Student: The target is the Asp23/Gls24 family envelope stress response protein from Bacillota.

Target sequence: MPARTKNEYGYIDIDDNVIATIAGLSAMESYGIVGMASKNATDGFFELLKRENLSKGIKVHIDKDQILIDLHVILQYGIRISVVAENIIEKVKFNVENLTGLKVKKINVYVQGIRVEK

Starting binder: SLFNPKSKEKGGIVVLAINYKDGYRVLVFADGSLRFYDKNDNPIPVEQFPKEYQINSKKVAKEFFEKLLKLQ

Predicted complex (target, then binder):
């Protein structure tokens, strides 16, 4: 179920776990995110791709050449949820579209919890 | 560095598959390494892979990892 882009030589398939990992990294860059449903990231791109924790709580669906993403996040107490969710969507869409060259049709953000982080 | 692999099996995580029209294929791994396959899905030495496809595959992989690095 990989994302597929075509070029003059044939086609390139991108693993959907890579897309989920990029979505997770992009969301973690947003203010007010505590984590992706109990995930922590470590150094190194190779290690990030090996860590299923970055992609946990993220569902990627490919419909022809369009990408649909479901994100399950835990947000920091005292933030404006709608503003943070819009920021997450913008950042994830930008990074995934830039990486894949495919349109992200929809991103759903499900707030699973609110945490206080010191 | 992002390309400093920590796994014993450096070729264990595939990030891209580059499929050429005549059936040749390249797998791109998370550590930046490439594996070349002939039309029957047999791994072959890079010297047996069409030169134009070698160039294209390295370019595709390089651009992909450059995009990933910018996310840092």
């Amino acid at each position: 179920m990989p994302a597929r882009t075509k070029n003059e030589y044939g086609y390139i398939d991108i693993d959907d776990n890579v897309i989920a990992t990029i979505a997770g990294l992009s969301a973690m860059e947003s203010y007010g995110i505590v984590g992706m449903a109990s995930k922590n990231a470590t150094d190194g791109f190779f290690e990030l791709l090996k860590r299923e924790n970055l992609s946990k709580g993220i569902k990627v669906h490919i419909d022809k050449d369009q990408i649909l993403i479901d994100l399950h996040v835990i947000l920091q107490y005292g933030i404006r949820i709608s503003v943070v969710a819009e920021n997450i969507i913008e950042k994830v869409k930008f990074n995934v579209e830039n990486l894949t060259g495919l349109k992200v049709k929809k991103i759903n953000v499900y707030v699973q919890g609110i945490r206080v982080e010191k | 560095s992002l390309f400093n692999p920590k796994s014993k099996e450096k070729g264990g995580i595939v990030v891209l598959a580059i499929n050429y029209k005549d059936g040749y294929r390249v797998l791109v791994f998370a550590d930046g390494s490439l594996r070349f396959y002939d039309k029957n899905d047999n791994p072959i030495p890079v010297e047996q892979f069409p030169k134009e496809y070698q160039i294209n595959s390295k370019k595709v992989a390089k651009e992909f990892f450059e995009k990933l690095l910018k996310l840092q």

Tutor: Every structure and binding outcome here is computed; none is measured.

Student: Does the binder gain or lose affinity with Leu16→Arg, Ile18→Lys and Lys67→Tyr?

Tutor: It is predicted to lose a great deal. In the starting design, our reference, strand residues Leu16 and Ile18 touch target Ile14 and Ile12, while helix residue Lys67 hydrogen-bonds to target Asn98's backbone. The mutant has no reliable pose, perhaps because two charges land on a hydrophobic surface.

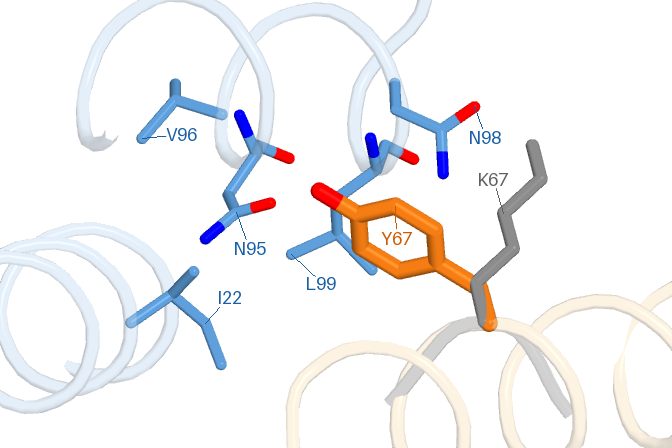
Lys67→Tyr overlaid on the reference pose near target Asn98 and Leu99, with the old side chain gray, the new orange and target residues blue. Each close-up shows one of several predicted models, with close polar atoms joined by dashes; the text follows the consensus of the predictions, so the two can differ.

Student: How do Tyr20→Val, Lys21→Gly and Leu68→Phe change affinity?

Tutor: They probably lower it. Val20 still touches target Tyr9, and Phe68 trades target Leu99 for Ala41 and Leu48. Gly21 keeps its backbone bond to target Tyr9 but loses lysine's packing and its bond to target Glu8's backbone, which may outweigh the new contacts.

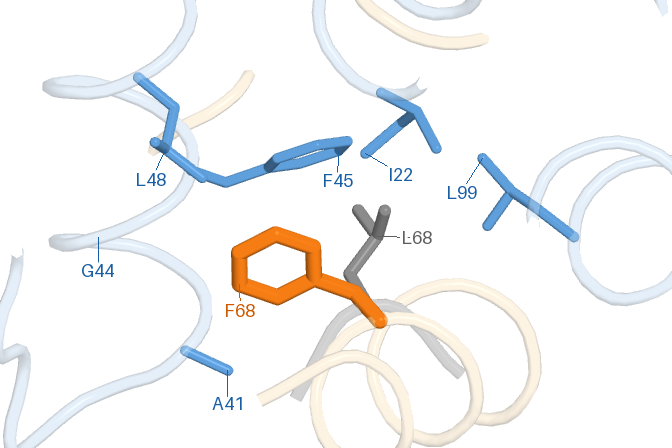
Leu68→Phe beside target Ile22, Ala41, Phe45 and Leu48.

Student: Are Ile13→Val, Phe64→Ile and Lys67→Arg worth making?

Tutor: Probably not; binding is predicted to fall. Loop position 13 lets go of target Leu49 and Lys50, and the smaller Ile64 keeps target Leu99 but misses Val18. Arg67 bonds to target Leu99's backbone instead of Asn98's. Thinner packing is a plausible cause.

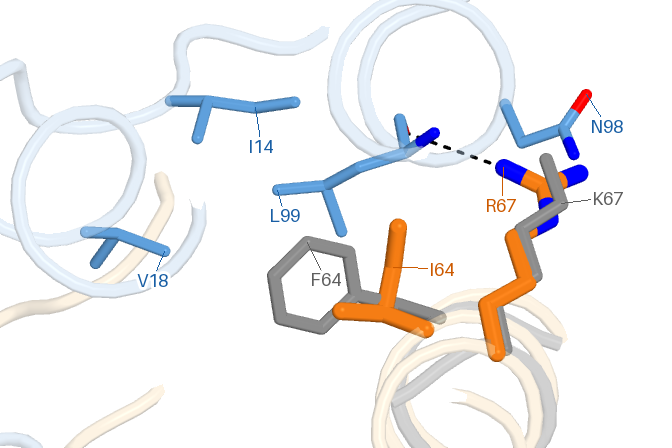
Lys67→Arg and Phe64→Ile near target Val18, Asn98 and Leu99.

Student: Do Ile18→Leu, Lys21→Asp and Asp31→Leu impair binding?

Tutor: Yes, severely in the prediction, which settles on no convincing complex. Asp21 would put a negative charge near target Glu8, and leucine suits strands less well than isoleucine. Asp31 has no stable target contact, but might support the fold.

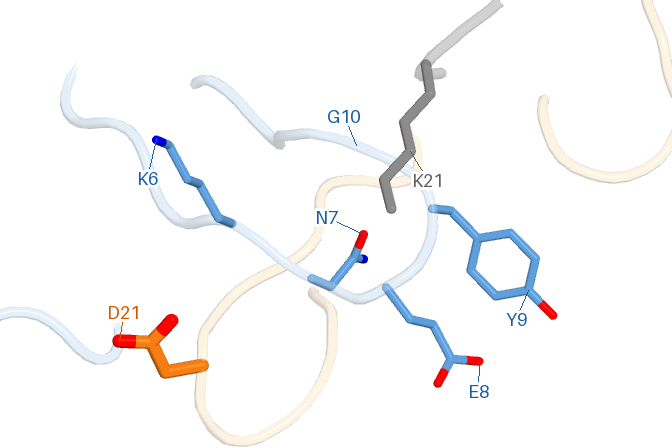
Lys21→Asp overlaid on the reference pose near target Glu8, Tyr9 and Gly10.

Student: After Ser1→Glu, Lys6→Val and Asn19→Glu, how does the mutant compare with the reference?

Tutor: It is predicted to bind worse. Positions 1 and 6 stay off the interface. Glu19 keeps the backbone pairing with target Tyr11 and gains a salt bridge to target Arg4, but sits near target Asp13's like charge. Asparagine's extra bond and packing with Tyr11 disappear, as does Ile18's contact with target Ile12.

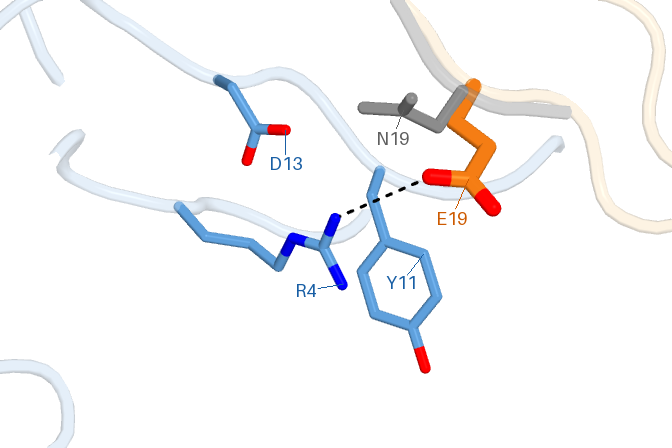
Asn19→Glu among target Arg4, Tyr11 and Asp13.

Student: Is affinity gained or lost with Lys21→Gln, Asp31→His and Leu68→Tyr?

Tutor: A large loss is predicted. In the reference, Lys21 holds target Glu8 through Gly10, and Leu68 rests on target Ile22, Phe45 and Leu99. The mutant's placement is too uncertain to show which mutation matters.

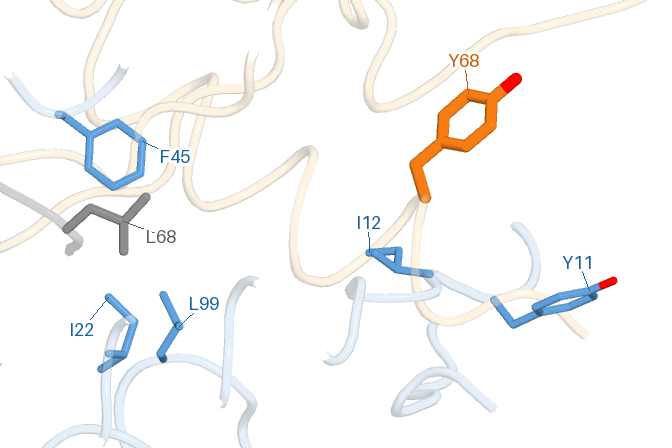
Leu68→Tyr overlaid on the reference pose near target Ile22, Phe45 and Leu99.

Student: What do Leu2→Pro, Asn19→Lys and Asp31→Asn do to affinity?

Tutor: They probably lower it sharply, and no dependable pose emerges. Only Asn19 has a steady target contact beforehand, at Tyr11, though the other mutations could act through the binder's conformation.

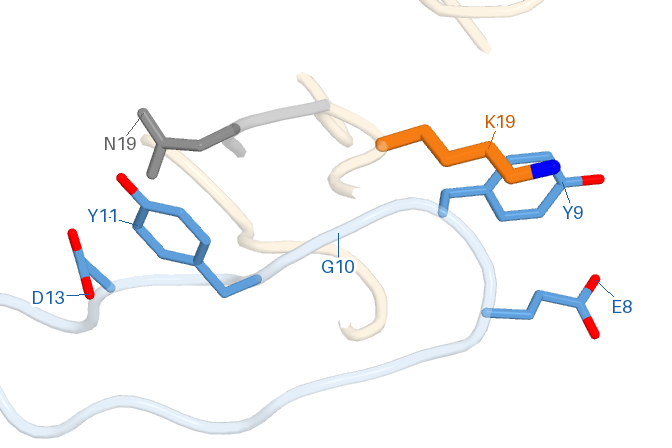
Asn19→Lys overlaid on the reference pose near target Tyr11 and Asp13.

Student: Would Phe3→Met, Val15→Leu and Leu68→Tyr be worthwhile?

Tutor: Probably, yes. A gain in binding is predicted, and this becomes the reference. Met3 stays off the interface, and Leu15 still touches target Val18. Tyr68 keeps target Ile22 and exchanges Phe45 and Leu99 for Val18, while Leu16 picks up target Ile12. Better coverage of this hydrophobic patch may offset Ile13 and Ala30 losing their contacts. Tyr68 also appears in an earlier losing mutant, so its companions seem to matter.

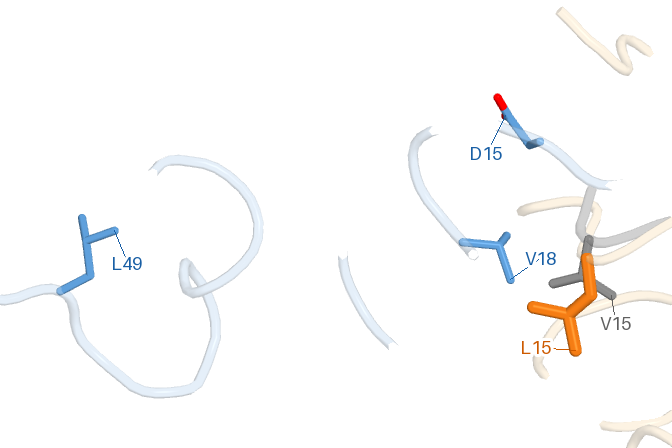
Val15→Leu near target Asp15, Val18 and Leu49.

Student: Is binding harmed by Tyr20→Asp, Glu52→Arg and Phe64→Tyr?

Tutor: Yes, badly, according to the prediction. Asp20 only grazes target Tyr9, and Arg52 loses glutamate's hydrogen bond and packing there. Tyr64 adds a bond to target Leu99's backbone, apparently too little to compensate for uncovering Tyr9.

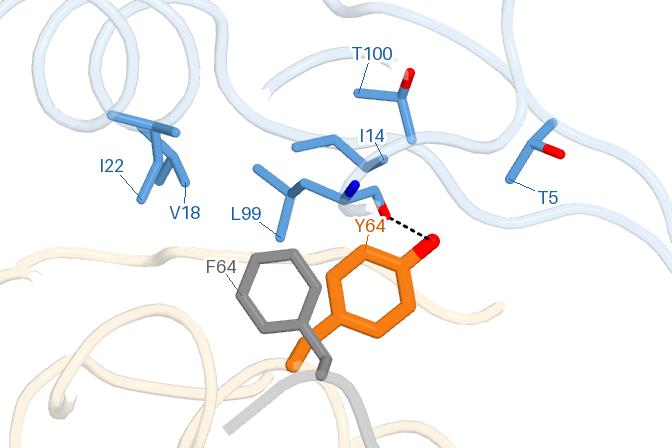
Phe64→Tyr near target Ile14 and Leu99.

Student: Where do Leu16→Lys, Val60→Tyr and Leu71→Lys leave the binder against the reference?

Tutor: Predicted binding is far worse, with no trustworthy pose. Leu16 and Val60 cover target Ile12, and Leu71 touches target Ile22 and Asn95. Two charges and a bulky ring probably fit these largely nonpolar sites poorly.

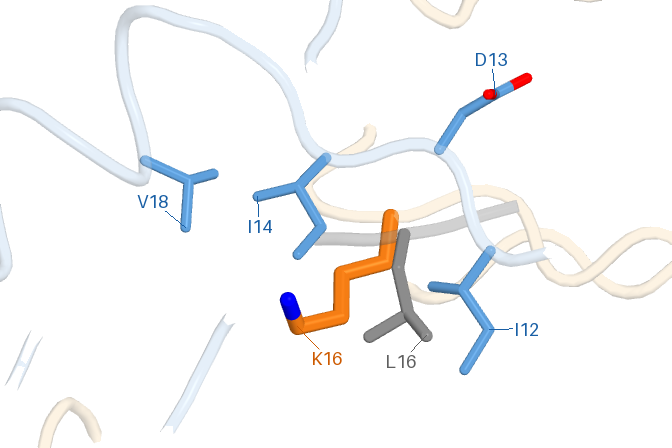
Leu16→Lys beside target Ile12 and Ile14.

Student: Tell me whether Leu16→Ile, Tyr20→Phe and Gln72→Asp gain or lose affinity.

Tutor: They lose a lot in the model. Ile16 and Phe20 keep their partners, and terminal position 72 gives up only glancing contacts with target Leu25 and Arg51. Asn19 loses a bond to target Tyr11, and Glu52 one to target Tyr9, but the contacts don't fully explain so large a drop.

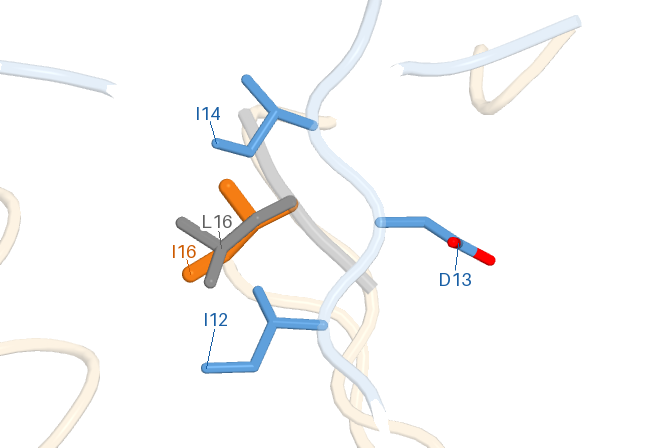
Leu16→Ile beside target Ile12 and Ile14, with the old binder overlaid on the new pose.

Student: How does affinity respond to Leu2→Met, Ile18→Asn and Tyr53→Phe?

Tutor: It probably falls steeply. In this reference Leu2 touches target Pro2 and Asp13 through Asp15; Met2 doesn't. Asn18 puts a polar amide against target Ile12, likely a poor match. Phe53 stays on target Tyr9, but Lys21's packing and Glu52's contacts there vanish.

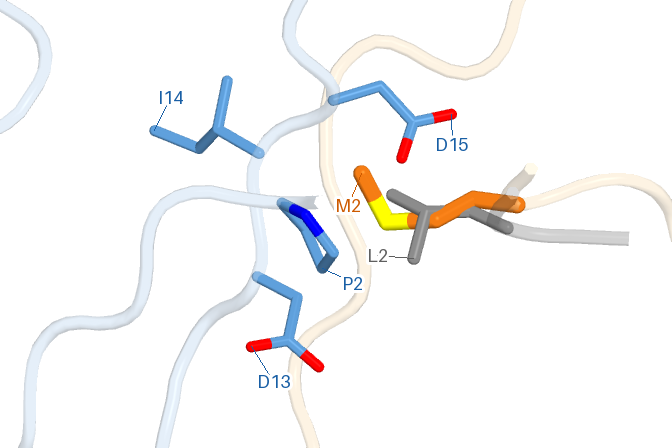
Leu2→Met near target Pro2, Asp13, Ile14 and Asp15.

Student: I'm considering Asn19→Lys, Asn56→Tyr and Lys67→Asn. Worth it?

Tutor: Probably not; weaker binding is expected. Lys19 forms a salt bridge with target Asp13 but approaches target Arg4, mirroring glutamate's problem, and likewise keeps only the backbone pairing with target Tyr11. Tyr56 adds a bond to target Asn7, while the shorter Asn67 loses the one to target Asn98.

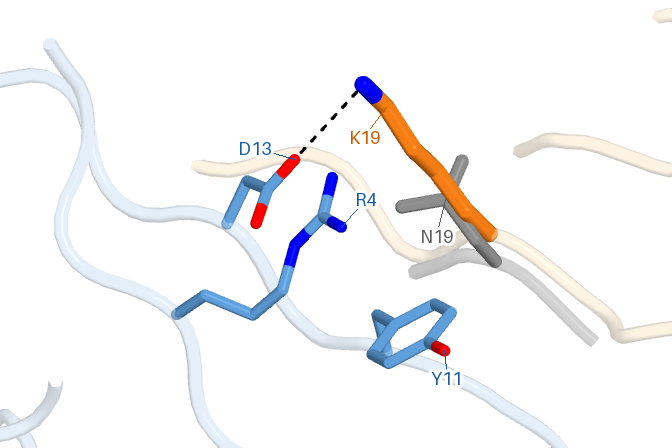
Asn19→Lys among target Arg4, Tyr11 and Asp13.

Student: Do Ile13→Glu, Ala17→Gln and Asn56→Ile impair binding?

Tutor: No, they improve predicted binding, and this becomes the reference. Gln17 keeps the backbone bond to target Asp13, and Ile56 may suit target Tyr9's ring better than asparagine. Yet Glu13, previously out of contact as isoleucine, approaches target Asp15's like charge. Leu2 also loses some packing and Glu52 its hydrogen bond, so the contacts leave the gain unexplained.

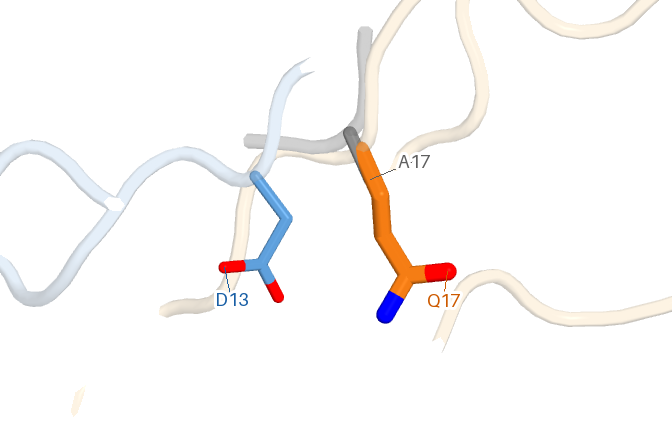
Ala17→Gln beside target Asp13.

Student: Following Leu15→Val, Tyr20→Leu and Lys21→Arg, how does the binder compare?

Tutor: It is predicted to bind far worse than the reference. Val15 and Arg21 keep their predecessors' contacts, but Leu20 scarcely reaches target Tyr9, suggesting that the lost ring matters. Ile18 also slips off target Ile12, and Lys67 and Gln72 each lose a contact.

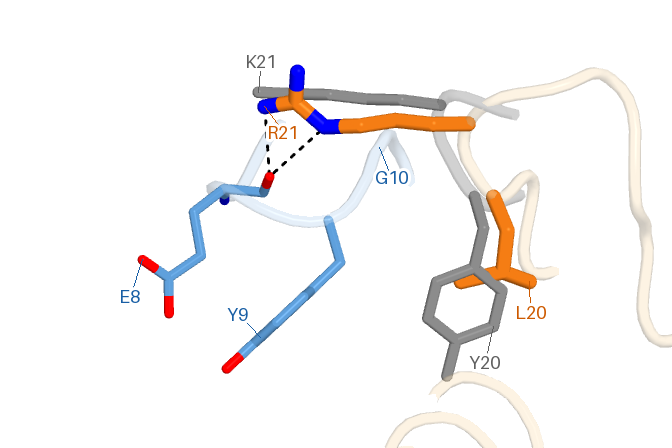
Lys21→Arg and Tyr20→Leu near target Glu8, Tyr9 and Gly10.

Student: Does affinity rise or fall with Pro5→Lys, Asp31→Asn and Gln48→Glu?

Tutor: Neither; predicted affinity is about unchanged, and the reference stays. These loop positions make no steady target contact before or after, which probably explains the tolerance.

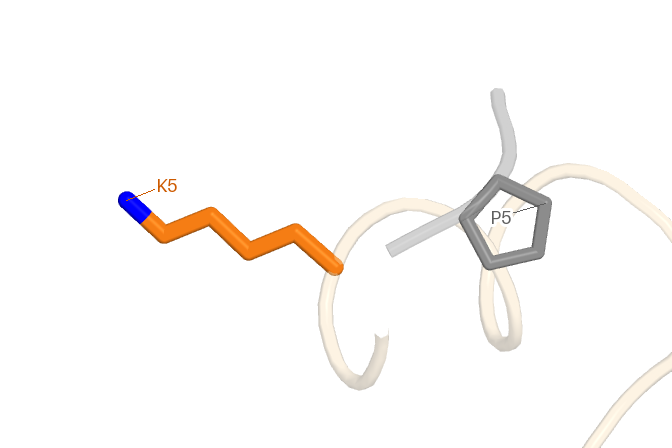
Pro5→Lys with the old binder overlaid on the new pose and no target residue close enough to draw.

Student: Which design is best overall?

Tutor: The one carrying Phe3→Met, Ile13→Glu, Val15→Leu, Ala17→Gln, Asn56→Ile and Leu68→Tyr. It has a confidently modelled interface and far better predicted binding than the start.

Its sequence: SLMNPKSKEKGGEVLLQINYKDGYRVLVFADGSLRFYDKNDNPIPVEQFPKEYQIISKKVAKEFFEKYLKLQ

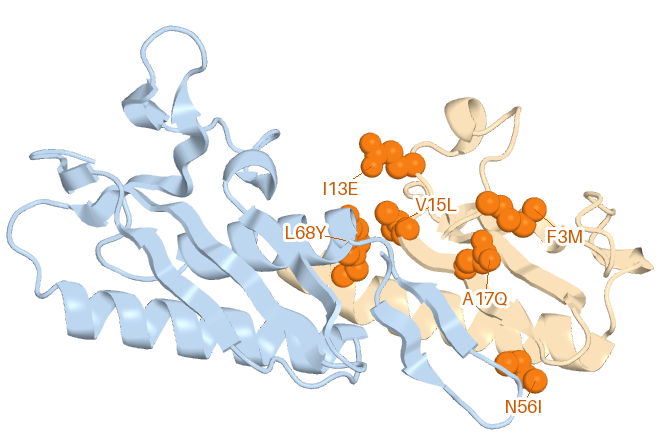
The whole complex, with the target pale blue, the binder pale orange and side chains differing from the start as orange spheres.

Student: What does this target want from a binder?

Tutor: Mutations come in threes, so individual preferences are inferences. The predictions favor backbone pairing from binder positions 15, 17, 19 and 21 to target Asp15, Asp13, Tyr11 and Tyr9. They favor hydrophobic Leu15, Leu16, Ile18 and Val60 over target Ile12, Ile14 and Val18, with Tyr20, Lys21 and Ile56 around target Tyr9. Neutral Asn19 suits the spot between target Arg4 and Asp13. On the binder's helix, Phe64, Tyr68 and Leu71 cover target Leu99, Val18 and Ile22, while the long Lys67 reaches target Asn98's backbone.

They argue against charged or polar side chains at 16 and 18, either charge at 19, replacing Tyr20 or Lys21, and shrinking 64 or 67.